Target: GIY-YIG domain-containing protein (bacterial; possibly a single domain)

Target sequence: METLYYVYVLRSLKDGMNYTGYTQNLKLRFEQHTKGKVESTKNRRPLVLIYFEGCLNQQDATHREKYLKTHYGKMYLKNRLKHWHDESSNLI

Starting nanobody, numbered sequentially along the chain: QVQLVETGGGLVQAGGSLRLSCAASGNISRINIMGWYRQAPGKQRELVAAIDSDGDPHYADSVQGRFTISRDNAKNAVYLQMNSLTPEDTAVYFCNAIEQDPSIGLATGQYWGQGTQVTVSS

The predicted pose of the binder on its target:
């Protein structure tokens, strides 16, 4: 049975900044964030899940997580999600 | 497909109170987080308070202890009780709702009301 390894991105509604993380269980990990069980994000709630990627190798996922936390990775993600934001919110 | 209607804004003296209401209608089955943002002239829109369908509230630091958000899931409405108001609270207040997919909770959209003016005189 194939195991998926997820890299995910949350947006804080409190500060407007992103958080990038890694997990094998996306639903459980997102729930932990929203219930204040994750120290790095508990004071940044409410959080919304805006992006995730899955792959079949744990080292590829953790490498991707590290990249998305760099300046260049943040620019990549901003461009990747540009149209989703414009279309899904009905906001300028 | 979701409409948000705010009421309850107005003019109030410093130290006073107001209660804002926001009713959601339309295709509301996937709405989870609802809340209030505010925008003063020349400033960026900022979160004031938000509450999910489980009733877990969150507040901006500047309003903690003075404002209370509550939610009536049967009426699909949220309320913001604003106490101990100061002139710095003067802004247009916008109701907001976040749509999430039911499987993993991906944020699939958001909706805004037209805004209601709150003016606090000194």
């Amino acid at each position: 049975m194939e195991t998926l390894y997820y890299v995910y991105v949350l947006r804080s509604l409190k500060d407007g900044m992103n958080y990038t993380g890694y997990t094998q269980n996306l639903k459980l990990r997102f729930e932990q964030h929203t219930k204040g069980k994750v120290e790095s994000t508990k004071n940044r709630r409410p959080l919304v899940l805006i992006y995730f990627e899955g792959c079949l190798n744990q080292q590829d996922a953790t490498h991707r997580e590290k990249y998305l936390k760099t300046h260049y990775g943040k620019m990549y993600l901003k461009n990747r999600l540009k149209h989703w934001h414009d279309e899904s919110s009905n906001l300028i | 497909q979701v409409q948000l209607v705010e009421t309850g804004g107005g003019l109030v003296q410093a130290g006073g109170s107001l209660r804002l209401s926001c009713a959601a209608s339309g295709n509301i089955s996937r709405i989870n987080i609802m809340g209030w943002y505010r925008q003063a002239p020349g400033k960026q829109r900022e979160l004031v308070a938000a509450i999910d369908s489980d009733g877990d509230p969150h507040y901006a630091d500047s309003v903690q202890g003075r404002f209370t958000i509550s939610r009536d899931n049967a009426k699909n409405a949220v309320y913001l009780q604003m106490n101990s108001l100061t002139p710095e609270d003067t802004a247009v207040y916008f109701c907001n709702a976040i749509e999430q997919d039911p499987s993993i909770g991906l944020a699939t959209g958001q909706y805004w009301g037209q805004g209601t003016q709150v003016t606090v005189s000194s």

The structures and the effects of every sequence change were computed, not measured.

## Step 1: H58I

H58I, in the binder's CDR2, appeared neutral for predicted binding and was not kept. Isoleucine lay against target R45 and P46, as histidine had. Elsewhere, binder D52 gained a salt bridge to target K35, while binder D61 lost one to target K14.

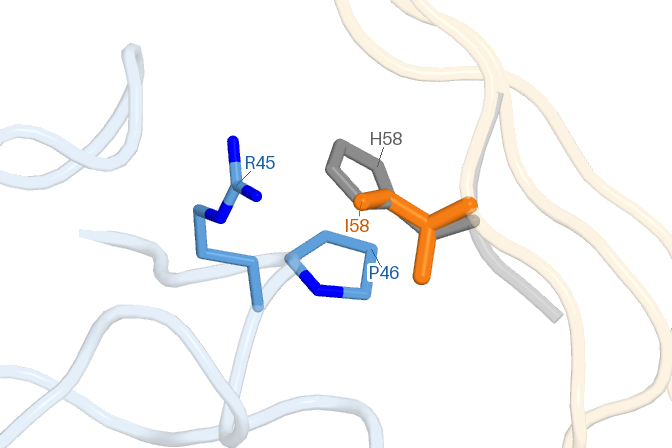
H58I beside target R45 and P46, with the old side chain in gray, the new one in orange and target residues in blue. Only one of the repeated predictions is pictured each time, with dashes for its possible hydrogen bonds; the description keeps to bonds found in a majority of the models.

## Step 2: H58N

H58N left predicted affinity about where it was, and the starting design remained the incumbent. Asparagine also met target R45 and P46. Aromatic, aliphatic and amide side chains had now fared alike here, suggesting an undemanding contact.

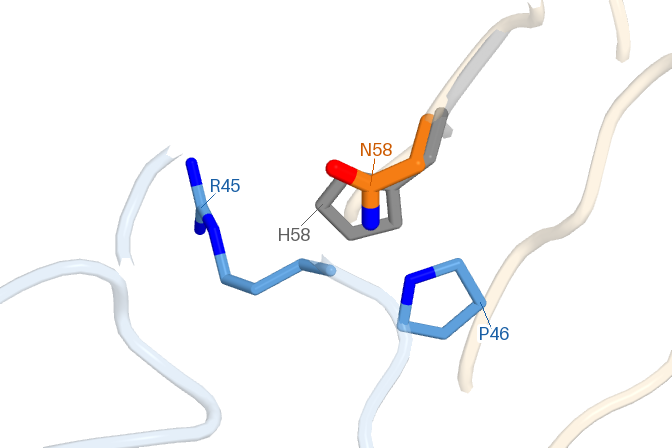
H58N with target R45 and P46.

## Step 3: Y59F

Y59F gave an equally good binder in the prediction and was set aside. Both rings only grazed target K14, so this CDR2 tyrosine's hydroxyl probably contributed little.

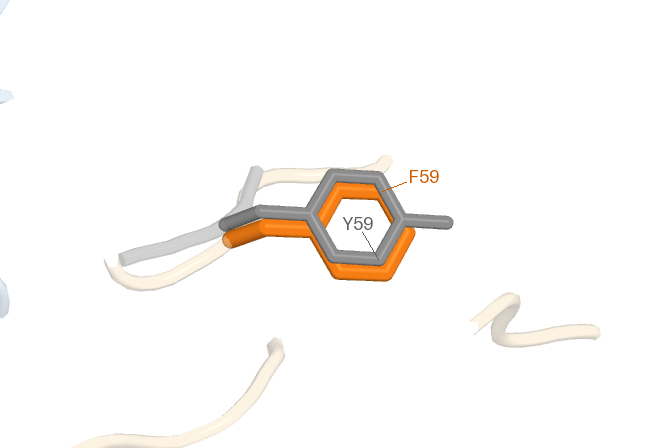
Y59F, with no target residue near enough to be drawn.

## Step 4: G105Y/L106M/A107L/G109Y

The G105Y/L106M/A107L/G109Y variant's modelled grip was looser than the incumbent's, so it was dropped. Within the binder's CDR3, Y105 reached target K27, M106 retained leucine's contacts with target L49, I50 and F52, and Y109 found no steady partner.

Binder A107 had touched target W84 and formed a backbone-to-backbone hydrogen bond with L49, in a target strand. Leucine lost both and rested on target V48. Losing that backbone pairing was a plausible cause, though no substitution was isolated.

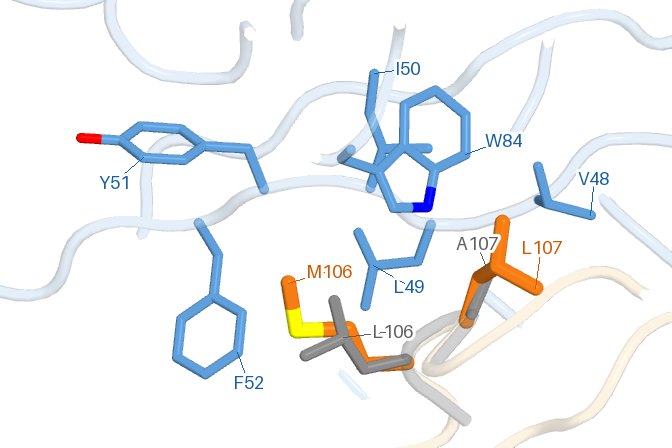
L106M/A107L with target V48 through F52 and W84.

## Step 5: I28T/H58N/S103A/Q110R

I28T/H58N/S103A/Q110R appeared to make little difference to computed binding, and the incumbent stayed. Binder position 28 still lacked a steady contact, 58 still met target R45 and P46, and 103 still brushed target K27. Glutamine 110 had skimmed target H85, S88 and S89, whereas arginine settled against target W84 and S88, with no net benefit to the set.

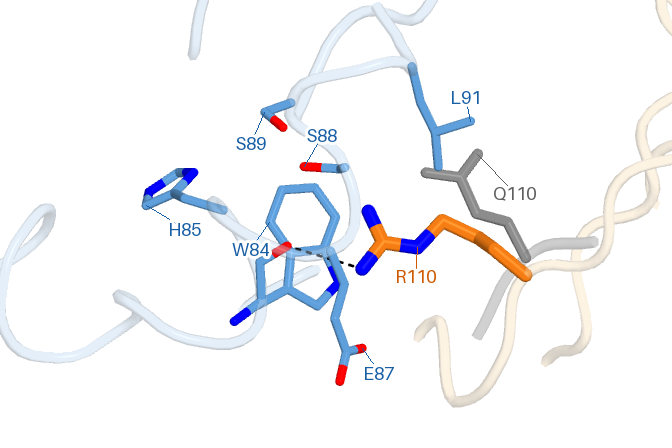
Q110R with nearby target residues, including W84, H85, S88 and S89.

## Step 6: A50I

A50I weakened predicted affinity and was discarded. In the binder's CDR2, isoleucine pressed on target P46, which alanine had only grazed, and binder D61 lost its salt bridge to target K14. That bridge had also vanished in step 1 without net harm, so it was an incomplete explanation. The branched side chain may have crowded the site.

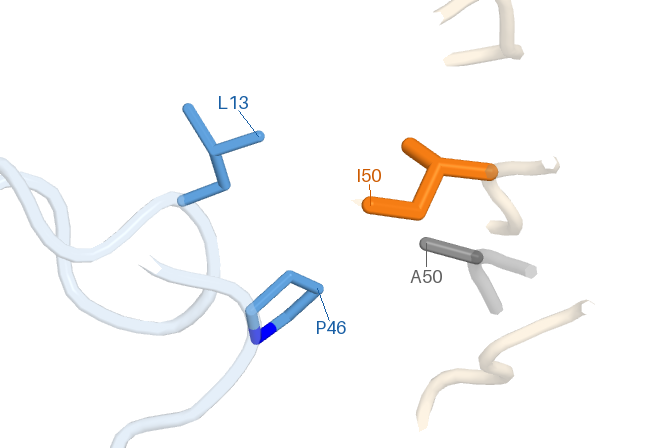
A50I with target L13 and P46.

## Step 7: Q110N

Q110N left the binder about as good by prediction and was not adopted. The shorter amide exchanged faint contacts with target H85, S88 and S89 for faint ones with S88 and L91. Neither amide seemed to anchor this end of CDR3.

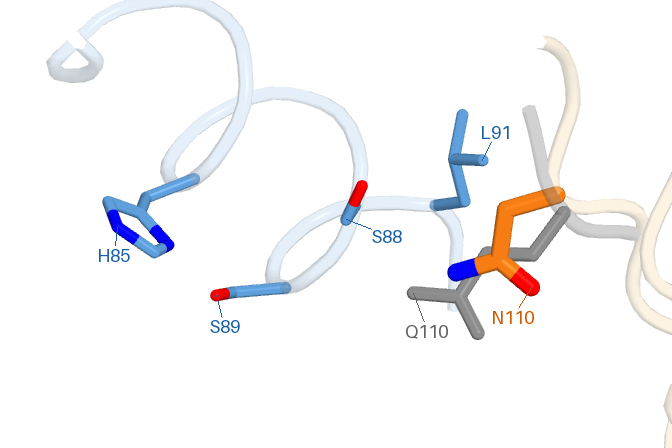
Q110N with target H85, S88, S89 and L91.

## Step 8: Y59D/I98V/G105A/A107V

The Y59D/I98V/G105A/A107V variant was predicted to hold the target more loosely and was dropped. Binder A105 gained a firmer contact with target F30, and V107 added target V48 while retaining W84 and the backbone bond to L49. However, shortening binder I98 to valine left only glancing contact with target L13 and V48. Binder D59, like tyrosine, scarcely reached target K14. The thinner hydrophobic contact at 98 may have been costly, but it was not tested alone.

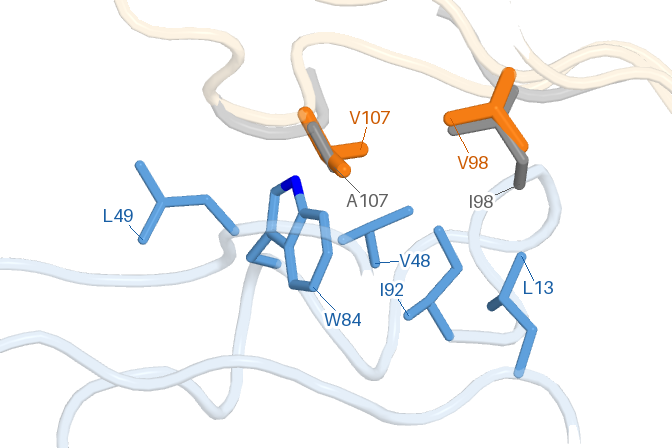
A107V/I98V with target L13, V48, L49, W84 and I92.

## Step 9: G105M

G105M appeared to boost predicted binding, and this variant became the incumbent. Glycine had only skirted target F30 and L49. Methionine extended from CDR3 to L26, K27 and F30 on a target helix, and binder L106 picked up target Y51. A long, flexible, nonpolar side chain probably suited the surface formed by the leucine, the phenylalanine ring and the lysine's hydrocarbon stem.

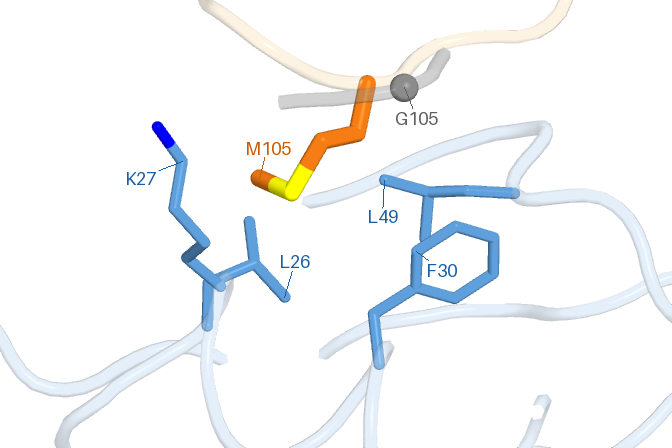
G105M with target L26, K27, F30 and L49.

## Step 10: I104T

I104T improved predicted affinity and joined M105 in the incumbent. Both isoleucine and threonine sat against target F52, so the contacts did not explain the gain. Threonine preserved the branched shape at this CDR3 position while being smaller and more polar.

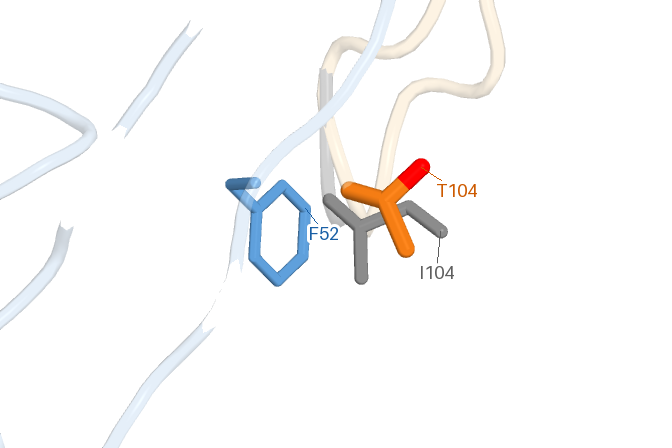
I104T with target F52.

## Step 11: M105G

M105G left a weaker binder in the prediction, so methionine stayed. Its contacts with target L26, K27 and F30 gave way to slight ones with F30 and L49, and a new contact between binder L47 and target L13 did not compensate. The reversal supported methionine's value with T104 present too.

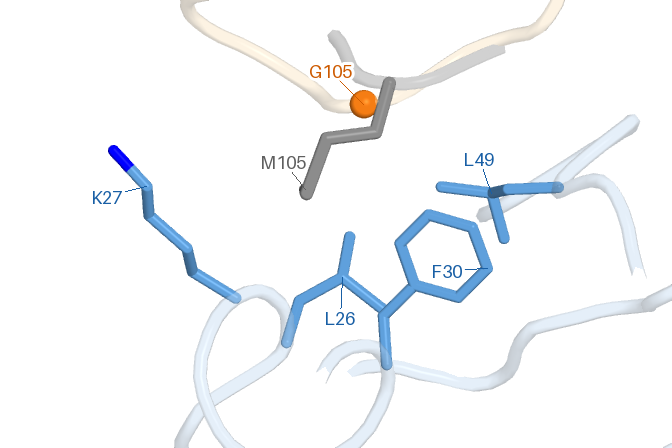
M105G with target L26, K27, F30 and L49.

## Step 12: D54Y

The D54Y variant's modelled grip was no tighter or looser, and it was not kept. The CDR2 aspartate had lacked a steady partner, whereas tyrosine leaned on target T34 and K35. Binder Q110 also gained contact with target I92. The added contacts brought no evident advantage.

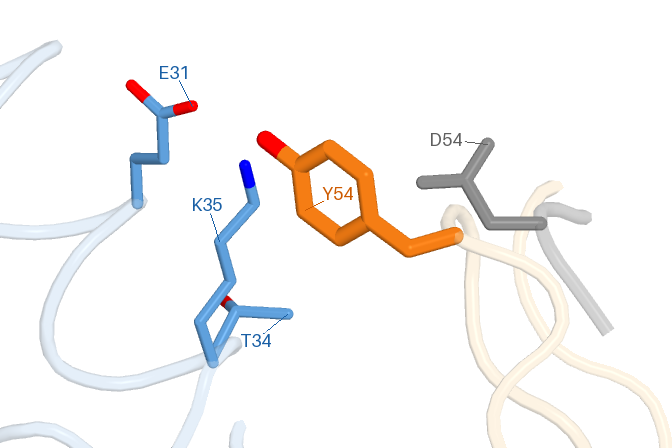
D54Y with target E31, T34 and K35.

## Step 13: Y59S/L106A/A107T/Q110L

Y59S/L106A/A107T/Q110L appeared to compromise predicted binding severely and was discarded. Binder L106 had covered target L49, I50, Y51 and F52, but alanine merely brushed L49 and F52. Binder T107 retained target V48 and the backbone pairing with L49, adding a side-chain hydrogen bond to that backbone but losing alanine's backbone bond to W84. Binder L110 replaced a backbone bond to target S88 with contact to L91, and S59 lost touch with the target.

The pose shifted, separating binder I33, D61 and T104 from target L13, K14 and F52, respectively. Removing the leucine's hydrophobic bulk was a likely contributor, although the substitutions were not separated.

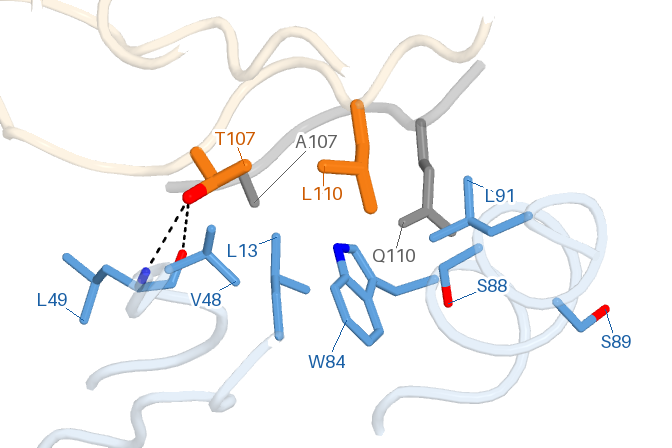
Q110L/A107T with target residues including V48, L49, W84, S88 and L91.

## Step 14: H58I/Q100E/A107V/Q110A

H58I/Q100E/A107V/Q110A improved predicted affinity, and all four substitutions entered the incumbent. Binder V107 kept the backbone pairing with target L49 and expanded alanine's nonpolar contact from target V48 to V48, I50, W84 and L91, though the backbone bond to W84 went. Binder A110 nestled against target N90 and L91, its backbone bonding to N90 instead of S88. Binder I58 still met target R45 and P46, and E100 still grazed target F30.

Elsewhere, binder W112 gained a hydrogen bond to the backbone of target N90, and binder I33 moved from target L13 to P46. The binder's D52 salt bridge to target K35 appeared, and its D61 bridge to K14 disappeared. A closer fit around the target's C-terminal tail could explain the gain. No single substitution earned the credit, and A107V had also been part of the weaker step 8 variant.

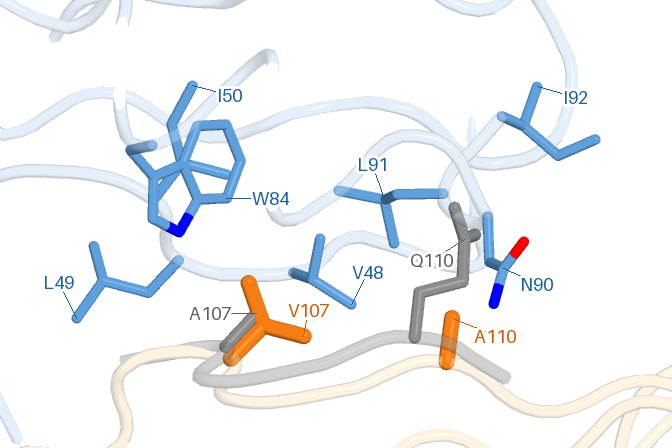
A107V/Q110A with target V48, L49, I50, W84, N90, L91 and I92.

## Step 15: D52N

D52N left an equally good binder by prediction and was not adopted. Removing the CDR2 charge ended its salt bridge to target K35, while binder Y37 gained a hydrogen bond to the backbone of target L13. Binder D54 and D56 also paired with K35 in the incumbent, which may have made this bridge redundant.

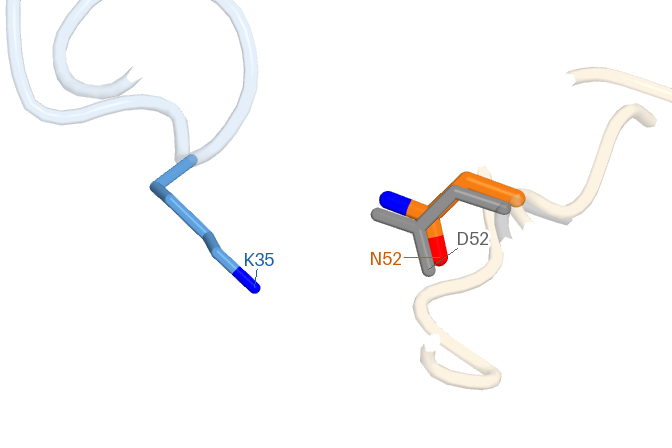
D52N with target K35.

## Step 16: D56S

The D56S variant's predicted grip was about the same, so the incumbent stood. Serine replaced the salt bridge to target K35 with a hydrogen bond. An uncharged polar partner seemed sufficient with the other two aspartates present.

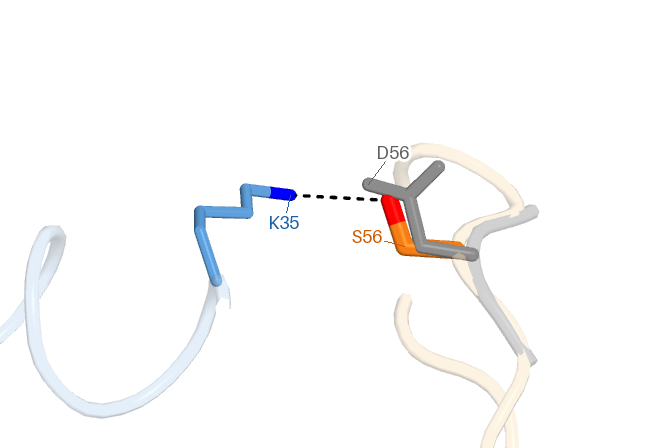
D56S with target K35.

## Step 17: D54G

D54G appeared neutral for computed binding and was not kept. Glycine gave up the salt bridge to target K35, and binder Y37 again bonded to the backbone of target L13. Each of the three aspartates had now seemed individually dispensable.

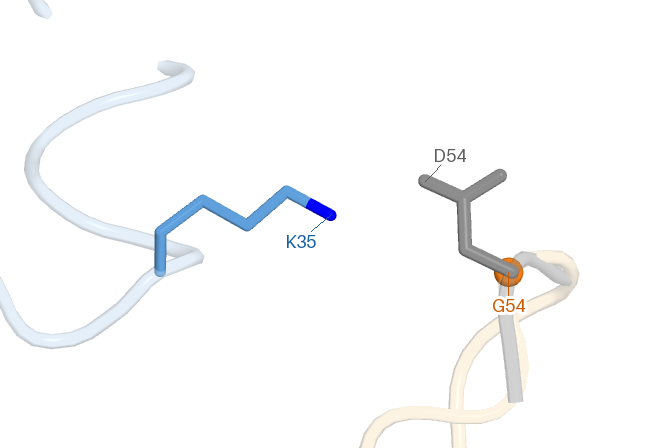
D54G with target K35.

## Step 18: I33V/I98S/L106G/V107Y

I33V/I98S/L106G/V107Y sharply weakened predicted affinity and was discarded. The binder adopted a different pose, in which neither G106 nor Y107 held any steady contact and the backbone pairing with target L49 was gone. Binder position 33 moved from target P46 to L28, and 98 left target L13 to graze Q24. Stripping the side chain from 106 while enlarging 107 may have ruined the fit to the target strand, though individual effects were unresolved.

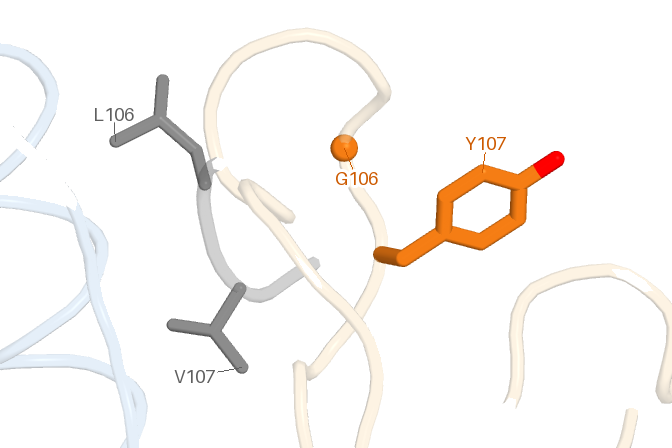
V107Y/L106G, with the old binder laid onto the new pose and no target residue near enough to be drawn.

## Step 19: I33V/D54T/L106Q/A110G

I33V/D54T/L106Q/A110G left a much weaker binder in the prediction and was dropped. Binder Q106 touched target I50 and hydrogen-bonded to its backbone, but lost leucine's contacts with L49, Y51 and F52. Binder G110 lost the hydrogen bond to target N90 and only skimmed N90 and L91, while binder Y37 and W112 both lost target I92. Binder V33 retained target P46, and T54 replaced the salt bridge to target K35 with a hydrogen bond. A polar group on the hydrophobic strand and a looser hold on the tail could both have contributed.

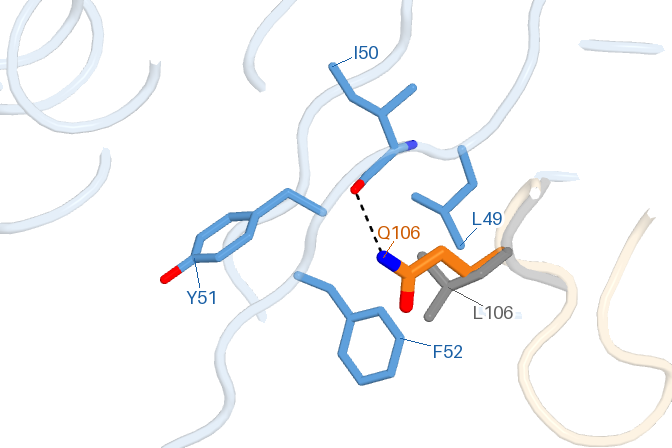
L106Q with target L49, I50, Y51 and F52.

## The resulting design

The best design was the step 14 incumbent, carrying H58I/Q100E/I104T/G105M/A107V/Q110A. Its predicted binding was far better than the starting nanobody's, and its interface was modelled with confidence.

Final sequence: QVQLVETGGGLVQAGGSLRLSCAASGNISRINIMGWYRQAPGKQRELVAAIDSDGDPIYADSVQGRFTISRDNAKNAVYLQMNSLTPEDTAVYFCNAIEEDPSTMLVTGAYWGQGTQVTVSS

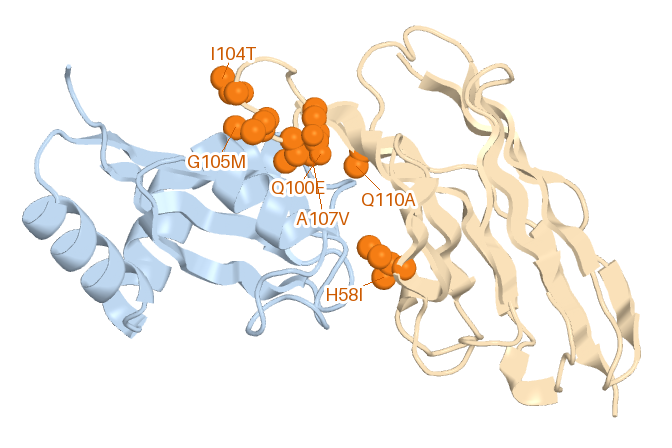
The final complex, with the target in pale blue, the binder in pale orange and side chains that differ from the start as orange spheres.

The predictions favored a CDR3 that covered the target's hydrophobic V48–F52 strand and the neighboring helices. On the binder, that meant threonine over isoleucine at 104 beside target F52, methionine at 105 across target L26, K27 and F30, and leucine at 106 along target L49–F52. A compact nonpolar residue at 107 preserved the backbone pairing with target L49. Binder A110, W112 and Y37 held the target's N90–I92 tail, and I98 covered target L13. Only the preferences at 104 and 105 were isolated by single substitutions.

CDR2 was mostly more permissive. Position 58 accepted varied chemistry, and no single salt bridge to target K35 seemed essential. The predictions argued against glycine at binder 105 and isoleucine at 50 and, from combined substitutions only, against small or polar residues at 106, leucine or tyrosine at 107, and shortening I98.